# Mutating a minibinder against an anti-sigma factor antagonist from Cyanophyceae

Target sequence: MSVVVSTFQPMVIQPPETLDVSTAPVFQADLMAAIAASSADIWVDMAEVTSLDSAGLMALVTGLTRAQSLNREFYLCNVSSSARIVFELTQLDRIFAFKEESLPAKPLAA

Starting binder: MTVEEAREIVAELAEEYIYDEEQRELVQSIFDIMVKFKEKPPPPGETEEEALYDLIKLMKNVIKILANRQ

Predicted structure:
Amino acid sequence: MSVVVSTFQPMVIQPPETLDVSTAPVFQADLMAAIAASSADIWVDMAEVTSLDSAGLMALVTGLTRAQSLNREFYLCNVSSSARIVFELTQLDRIFAFKEESLPAKPLAA
Amino acid sequence: MTVEEAREIVAELAEEYIYDEEQRELVQSIFDIMVKFKEKPPPPGETEEEALYDLIKLMKNVIKILANRQ
Repeated sequence: MSVVVSTFQPMVIQPPETLDVSTAPVFQADLMAAIAASSADIWVDMAEVTSLDSAGLMALVTGLTRAQSLNREFYLCNVSSSARIVFELTQLDRIFAFKEESLPAKPLAA
Repeated sequence: MTVEEAREIVAELAEEYIYDEEQRELVQSIFDIMVKFKEKPPPPGETEEEALYDLIKLMKNVIKILANRQ
């Protein structure tokens, strides 16, 4: 496995298409491990997320809490209109930072 | 536990850690919306009491985030 180290690049993690009770625990564990493995700021690429429930929201808030405790920025990127509505309805949009720019917003498909 | 008991726990935590009244009101608003947002009855394998404990955990994190920004 090749490791590309960039001190100027954020750590990017992409949740699954459905971020809900069935997937959120695994995603949260992966997110927490990625935060621990790097000192970079965190960008969560939401481009593929089409379904989001309270368990998914909880995983994201947990990651934000951890990043803040480590003095690292935590951004939600490429949030779809439908997901944005969920954040707005719950008012969790008031605690997250959103980026609409595409860098590094969309990993190449396999 | 009941929704009212959970609300009181969250309100007491917000009062203890958040100085800005507007942000304490935000905490309370998020809690009330999330109570309605969670499904009733809970999904299989989760009780209503467990759902309230999970909500309190979520709200503790929200309070930490807001308090650290003060």

Nothing here is measured in a lab: structures and outcomes alike are computer predictions.

## Candidate 1

Problem: In binder helix 3, Asp54 grazes target Met58, Val62 grazes target Val61, Leu92 and Ile95, and Arg69 lies against Ile95, hydrogen-bonding to its backbone. How does p.Asp54Tyr + p.Val62Ile + p.Arg69Gln alter the predicted interaction?

Solution: It is greatly diminished, so the starting design remains the running best. No reliable complex emerges. Glutamine may be too short to replace arginine's bond, but the three effects cannot be separated.

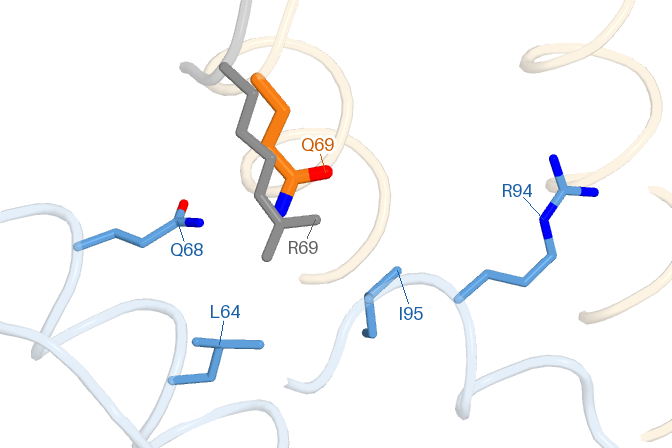
Binder p.Arg69Gln near target Gln68 and Ile95, with the old side chain gray, the new orange and target residues blue. Each close-up shows one of several predicted models, with close polar atoms joined by dashes; only those that persist from model to model count as bonds in the text.

## Candidate 2

Problem: In binder helix 2, Leu26 rests on target Gln91 and Arg94, and Ser29 hydrogen-bonds to Gln91; Asp54 skims target Met58. Does p.Leu26Glu + p.Ser29Asn + p.Asp54Tyr raise predicted binding?

Solution: It doesn't; it lowers it sharply. Glu26 forms a salt bridge with Arg94, but position 29 loses its bond and binder Ile30 leaves target Gln91 and Leu92. Tyr54 adds no contact. An exposed ion pair probably cannot repay those losses.

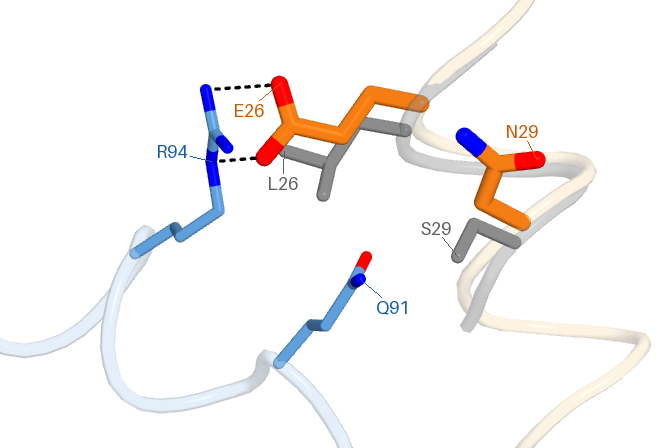
Binder p.Leu26Glu + p.Ser29Asn with target Gln91 and Arg94.

## Candidate 3

Problem: Binder Phe37, in helix 2, covers target Asp53, Ser54, Val86 and Thr90. In helix 3, Leu58 meets target Met58 and Val61, and Asn68 hydrogen-bonds to target Gln68. Which direction does predicted binding move with p.Phe37Asn + p.Leu58Lys + p.Asn68Asp?

Solution: Steeply downward, with no dependable placement of the binder. Polar replacements for two hydrophobic side chains likely strip away important packing.

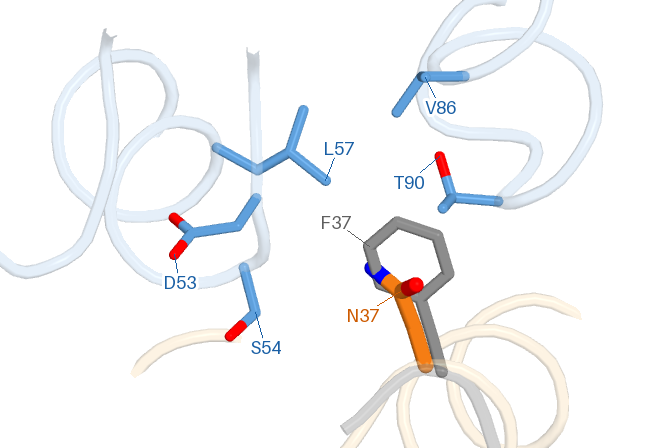
Binder p.Phe37Asn, laid onto the earlier pose, with target Asp53, Ser54, Val86 and Thr90.

## Candidate 4

Problem: Binder Ile30 touches target Gln91 and Leu92, Lys38 brushes target Ser54, and Ile65 sits against target Leu64, Thr65 and Ile95. Is p.Ile30Trp + p.Lys38Ala + p.Ile65Ala predicted to bind more tightly than the running best?

Solution: No; predicted binding is far weaker, and the arrangement is uncertain. Tryptophan may crowd helix 2's contact, while alanine may leave a gap under helix 3.

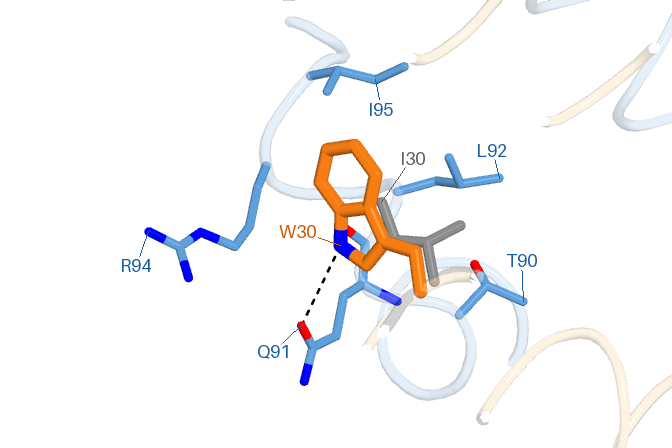
Binder p.Ile30Trp with target Gln91 and Leu92.

## Candidate 5

Problem: Between binder Ile30 and Lys38 on helix 2, Met34 reaches target Ser54, Leu57 and Thr90. How does p.Ile30Val + p.Met34Leu + p.Lys38Arg alter the modelled interaction?

Solution: It is diminished. Val30 keeps only target Leu92, Leu34 keeps only Thr90, and Arg38 finds no steady partner. Binder Ser29 also loses its bond. The shorter hydrophobic side chains seem to lack reach.

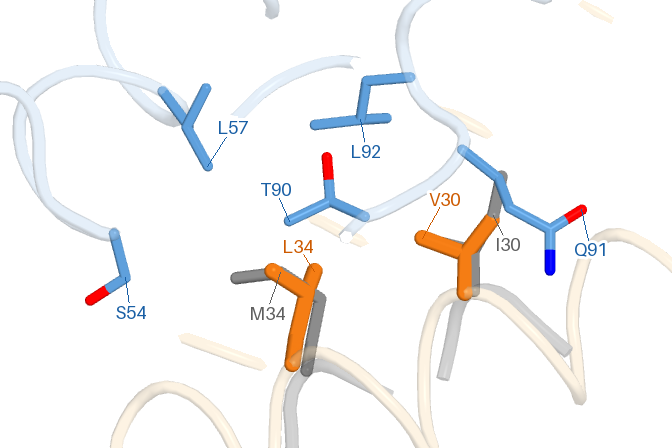
Binder p.Ile30Val + p.Met34Leu with target Leu57, Thr90, Gln91 and Leu92.

## Candidate 6

Problem: Binder Pro43, in the loop between helices 2 and 3, has no lasting target contact. Does p.Pro43Ile raise predicted binding?

Solution: It does, and this becomes the running best. Ile43 meets target loop residue Val21, and binder Lys38 settles against target Ser54. This lone mutation earns the credit, probably by extending the hydrophobic interface.

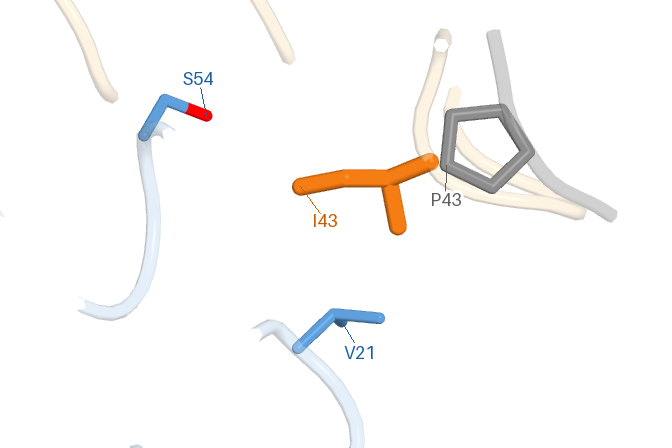
Binder p.Pro43Ile with target Val21 and Ser54.

## Candidate 7

Problem: In binder helix 3, Asp54 and Lys57 now lean on target Met58, and Val62 on target Ile95. Which way does predicted binding move with p.Asp54Val + p.Lys57Ile + p.Val62Gln?

Solution: Far downward, without a trustworthy complex to inspect. Polar glutamine may suit the spot beside Ile95 poorly, though the other mutations could contribute.

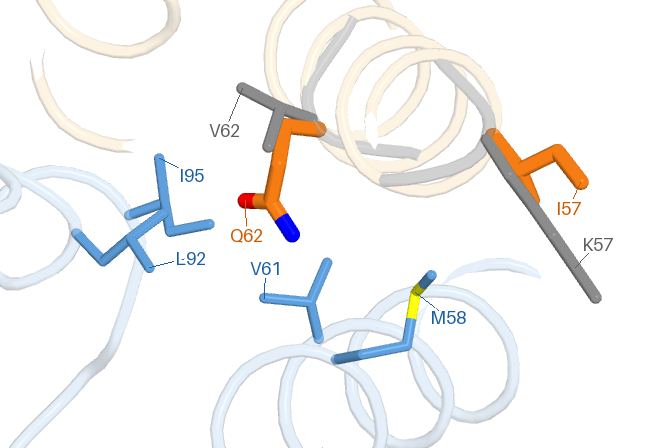
Binder p.Val62Gln + p.Lys57Ile, laid onto the earlier pose, with target Met58 and Ile95.

## Candidate 8

Problem: Binder Met34 contacts target Ser54, Leu57 and Thr90, Ile43 contacts target Val21, and helix 3's Asn61 contacts target Thr65. Is p.Met34Phe + p.Ile43Pro + p.Asn61Asp expected to bind more tightly than the running best?

Solution: No; modelled binding is much weaker. The binder shifts, with Phe34 on target Leu57, Met58 and Val61, and binder Phe37 leaving target Asp53 and Leu57. Asp61 retains Thr65, but Pro43 gives up Val21. The rigid ring may fit less well than flexible methionine.

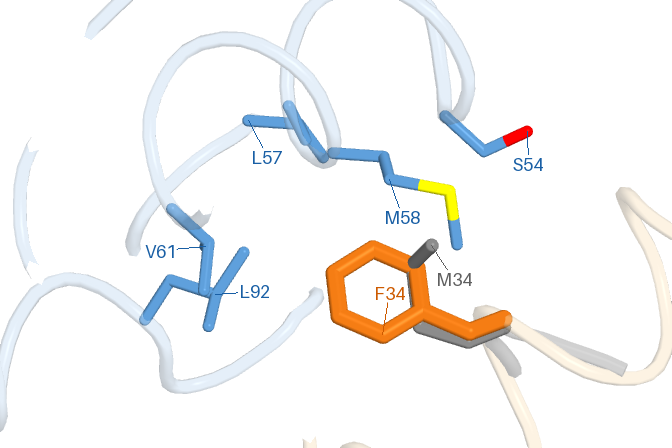
Binder p.Met34Phe, with the old binder laid onto the new pose, near target Leu57, Met58 and Val61.

## Candidate 9

Problem: Along binder helix 2, Ser29 hydrogen-bonds to target Gln91, Ile33 rests on target Thr90 and Gln91, and Lys38 on target Ser54. How does p.Ser29Arg + p.Ile33Arg + p.Lys38Ile alter the predicted interaction?

Solution: It is enhanced, and all three mutations join the running best. Arg29 keeps the Gln91 bond despite the like charge of target Arg94 nearby, and Ile38 keeps Ser54. Arg33 preserves its packing and adds a hydrogen bond to target Leu89's backbone. That bond plausibly helps, though its effect is not isolated.

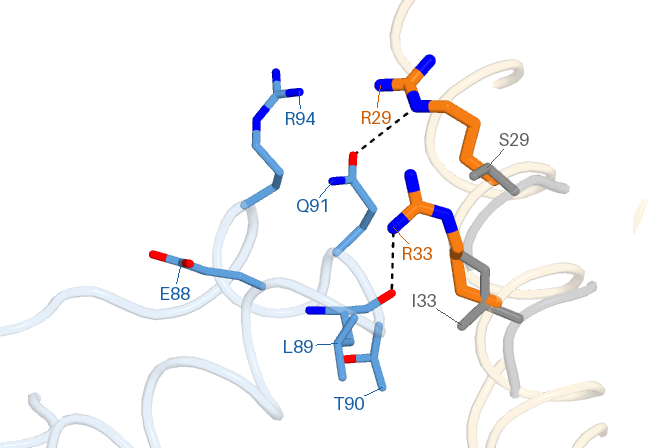
Binder p.Ile33Arg + p.Ser29Arg with target Leu89, Thr90, Gln91 and Arg94.

## Candidate 10

Problem: Binder Arg33 bonds to target Leu89, while helix 3's Lys64 and Asn68 touch target Thr65 and Gln68, respectively. Does p.Arg33Phe + p.Lys64Ser + p.Asn68Ser raise predicted binding?

Solution: It doesn't; it lowers it. Phe33 lies on Leu89 and target Thr90 but cannot donate the bond, and binder Arg29 loses its own. Ser64 makes only glancing contact. Ser68's new hydrogen bond to Gln68 apparently cannot compensate.

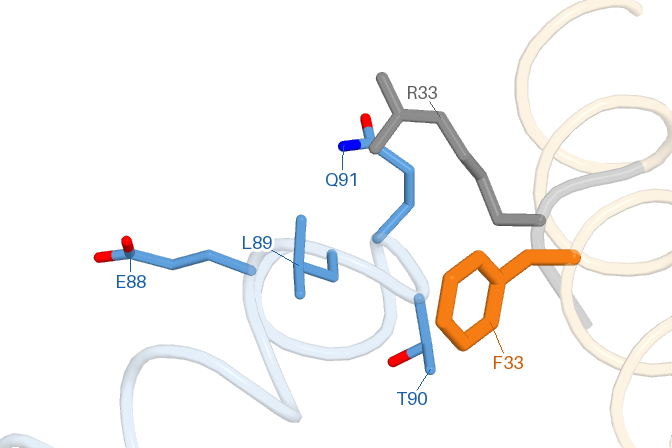
Binder p.Arg33Phe with target Leu89, Thr90 and Gln91.

## Candidate 11

Problem: Binder Arg29 hydrogen-bonds to target Gln91, Asn68 touches target Gln68, and Arg69 bonds to Gln68 and the backbone of target Ile95. Which direction does computed binding move with p.Arg29Pro + p.Asn68Arg + p.Arg69Leu?

Solution: Sharply downward. Arg68 bonds to target Asn71 and Gln68's backbone, but Leu69 has no stable contact and Pro29 only skims Gln91. The lost bonds likely matter, and proline may distort helix 2.

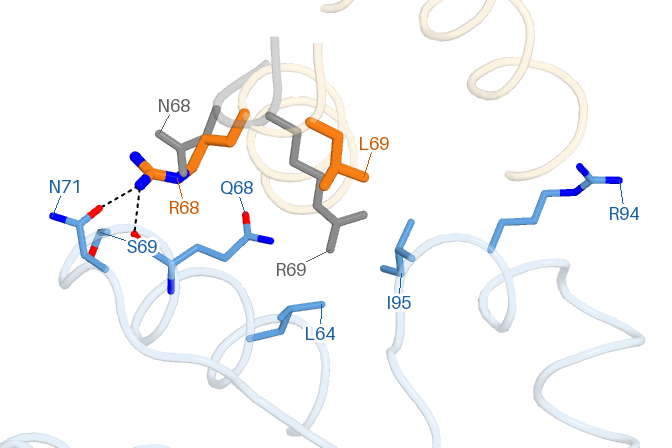
Binder p.Asn68Arg + p.Arg69Leu with target Gln68, Asn71 and Ile95.

## Candidate 12

Problem: Binder Arg33 and Arg69 bond to the backbones of target Leu89 and Ile95, respectively; helix 3's Leu66 grazes Ile95. Is p.Arg33Thr + p.Leu66Met + p.Arg69Thr predicted to bind more tightly than the running best?

Solution: No; predicted binding is far weaker. All three new side chains scarcely reach the target. Threonine can hydrogen-bond, but seems too short at either position.

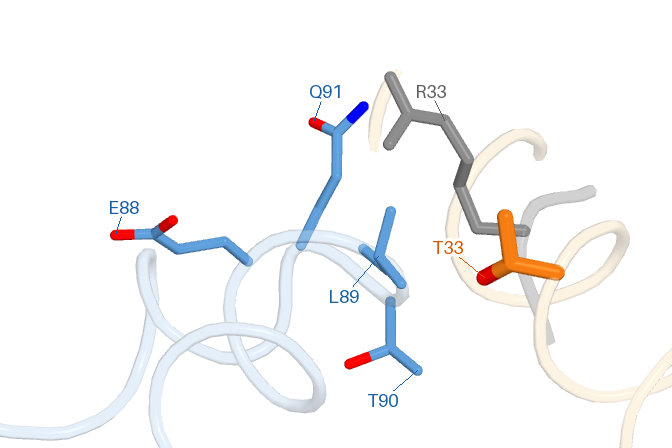
Binder p.Arg33Thr with target Leu89 and Thr90.

## Candidate 13

Problem: Binder Arg33 holds target Leu89, Ile38 rests on target Ser54, and Lys64 on target Thr65. How does p.Arg33Tyr + p.Ile38Arg + p.Lys64Leu alter the modelled interaction?

Solution: It is greatly diminished. Tyr33 covers target Leu89, Thr90 and Gln91 without the backbone bond, Arg38 loses Ser54, and Leu64 merely brushes target Gln68. The losses probably add up.

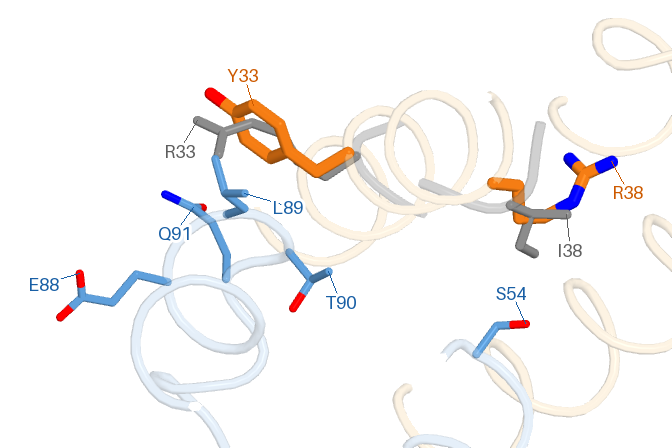
Binder p.Arg33Tyr + p.Ile38Arg with target Ser54, Leu89, Thr90 and Gln91.

## Candidate 14

Problem: Binder Asp54, in helix 3, lightly touches target Met58. Does p.Asp54Ser raise predicted binding?

Solution: It doesn't; predicted binding is essentially flat, and the running best stands. Serine makes the same faint contact, suggesting that aspartate's charge matters little here.

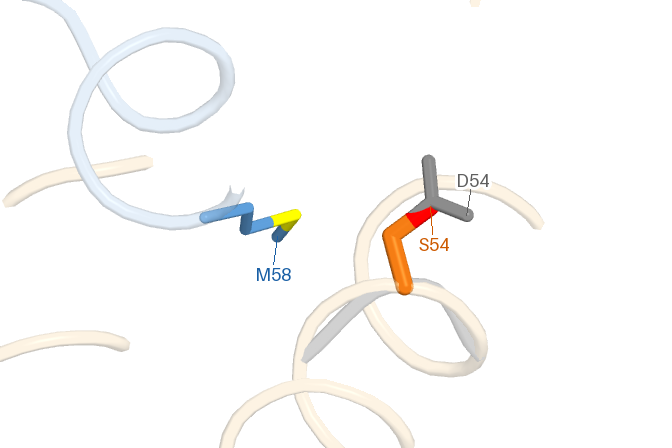
Binder p.Asp54Ser with target Met58.

## Candidate 15

Problem: Binder Pro41, in the loop, and Glu48, in helix 3, have no steady target partners, and Asp54 skims target Met58. Which way does predicted binding move with p.Pro41His + p.Glu48Arg + p.Asp54Ser?

Solution: Upward, and the running best takes all three. None gains a contact, although binder Asn61 now hydrogen-bonds to target Thr65 and Phe37 leaves target Ser54. Since p.Asp54Ser alone was neutral, the other two probably contribute, but the contacts do not show how.

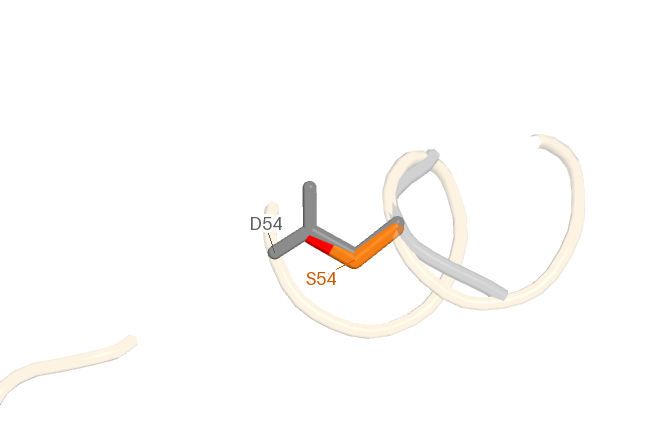
Binder p.Asp54Ser, with no target residue close enough to draw.

## Candidate 16

Problem: Binder Arg33 bonds to target Leu89, Leu58 meets target Leu57 and Met58, and Ile65 meets target Leu64, Thr65 and Ile95. Is p.Arg33Lys + p.Leu58Val + p.Ile65Ser expected to bind more tightly than the running best?

Solution: No; modelled binding is weaker. Lys33 keeps the charge but misses the bond, and Val58 trades Leu57 for target Val61. Ser65 hydrogen-bonds to target Gln68 but gives up isoleucine's packing, probably a poor exchange.

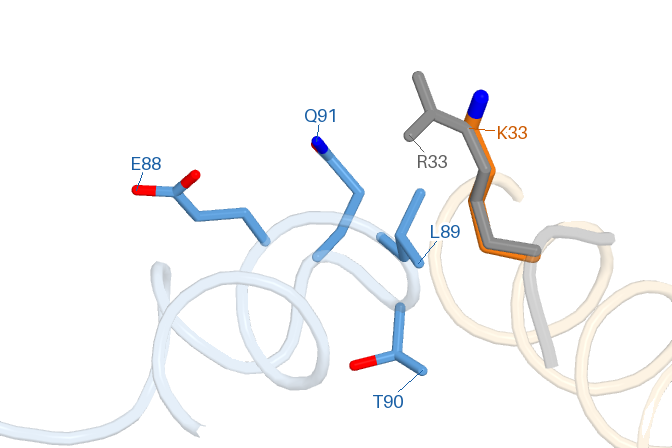
Binder p.Arg33Lys with target Leu89, Thr90 and Gln91.

## Candidate 17

Problem: Binder Ile30 touches target Gln91 and Leu92, Ile43 touches target Val21, and Ile65 touches target Leu64, Thr65 and Ile95. How does p.Ile30Asn + p.Ile43Trp + p.Ile65Leu alter the predicted interaction?

Solution: It is greatly diminished. Asn30 bonds to the backbones of target Thr90 and Gln91, and Trp43 spans Val21 and target Ser54. However, Asn30 leaves Leu92 and Leu65 leaves Ile95, and those hydrophobic contacts may count for more.

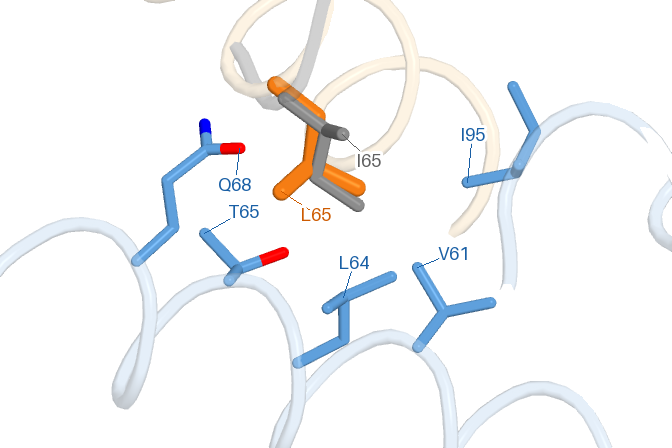
Binder p.Ile65Leu with target Leu64, Thr65, Gln68 and Ile95.

## What the target wants

Candidate 15 is the overall best, with a confidently modelled interface and far better predicted binding than the start. It carries p.Ser29Arg + p.Ile33Arg + p.Lys38Ile + p.Pro41His + p.Pro43Ile + p.Glu48Arg + p.Asp54Ser.

Final binder: MTVEEAREIVAELAEEYIYDEEQRELVQRIFDRMVKFIEKHPIPGETREEALYSLIKLMKNVIKILANRQ

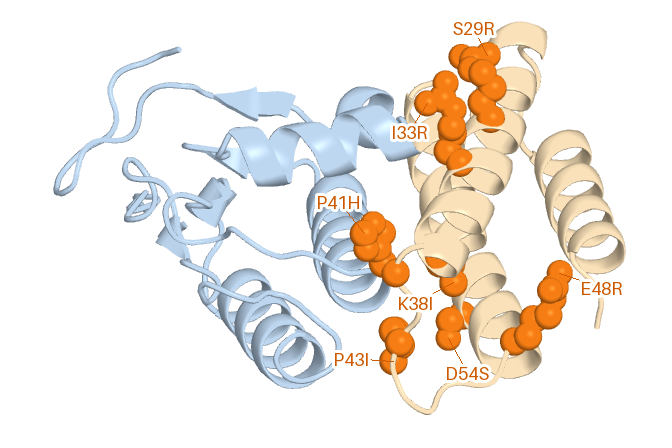
The final complex, target pale blue and binder pale orange, with side chains that differ from the start as orange spheres.

The predictions favor well-fitted hydrophobic side chains on the binder: Ile30 against target Leu92, Met34 and Phe37 against Leu57 and Thr90, Leu58 against Met58, Ile65 against Leu64 and Ile95, and loop Ile43 against Val21. They also favor long hydrogen-bond donors, with binder Arg33 and Arg69 reaching the target backbone at Leu89 and Ile95, and a donor at binder position 29 for target Gln91.

They disfavor shrinking the central hydrophobic residues or making them polar, placing bulky rings at binder positions 30 or 34, and replacing Arg33 or Arg69. Because most mutations come in groups, these preferences are inferences; only p.Pro43Ile shows a predicted gain on its own.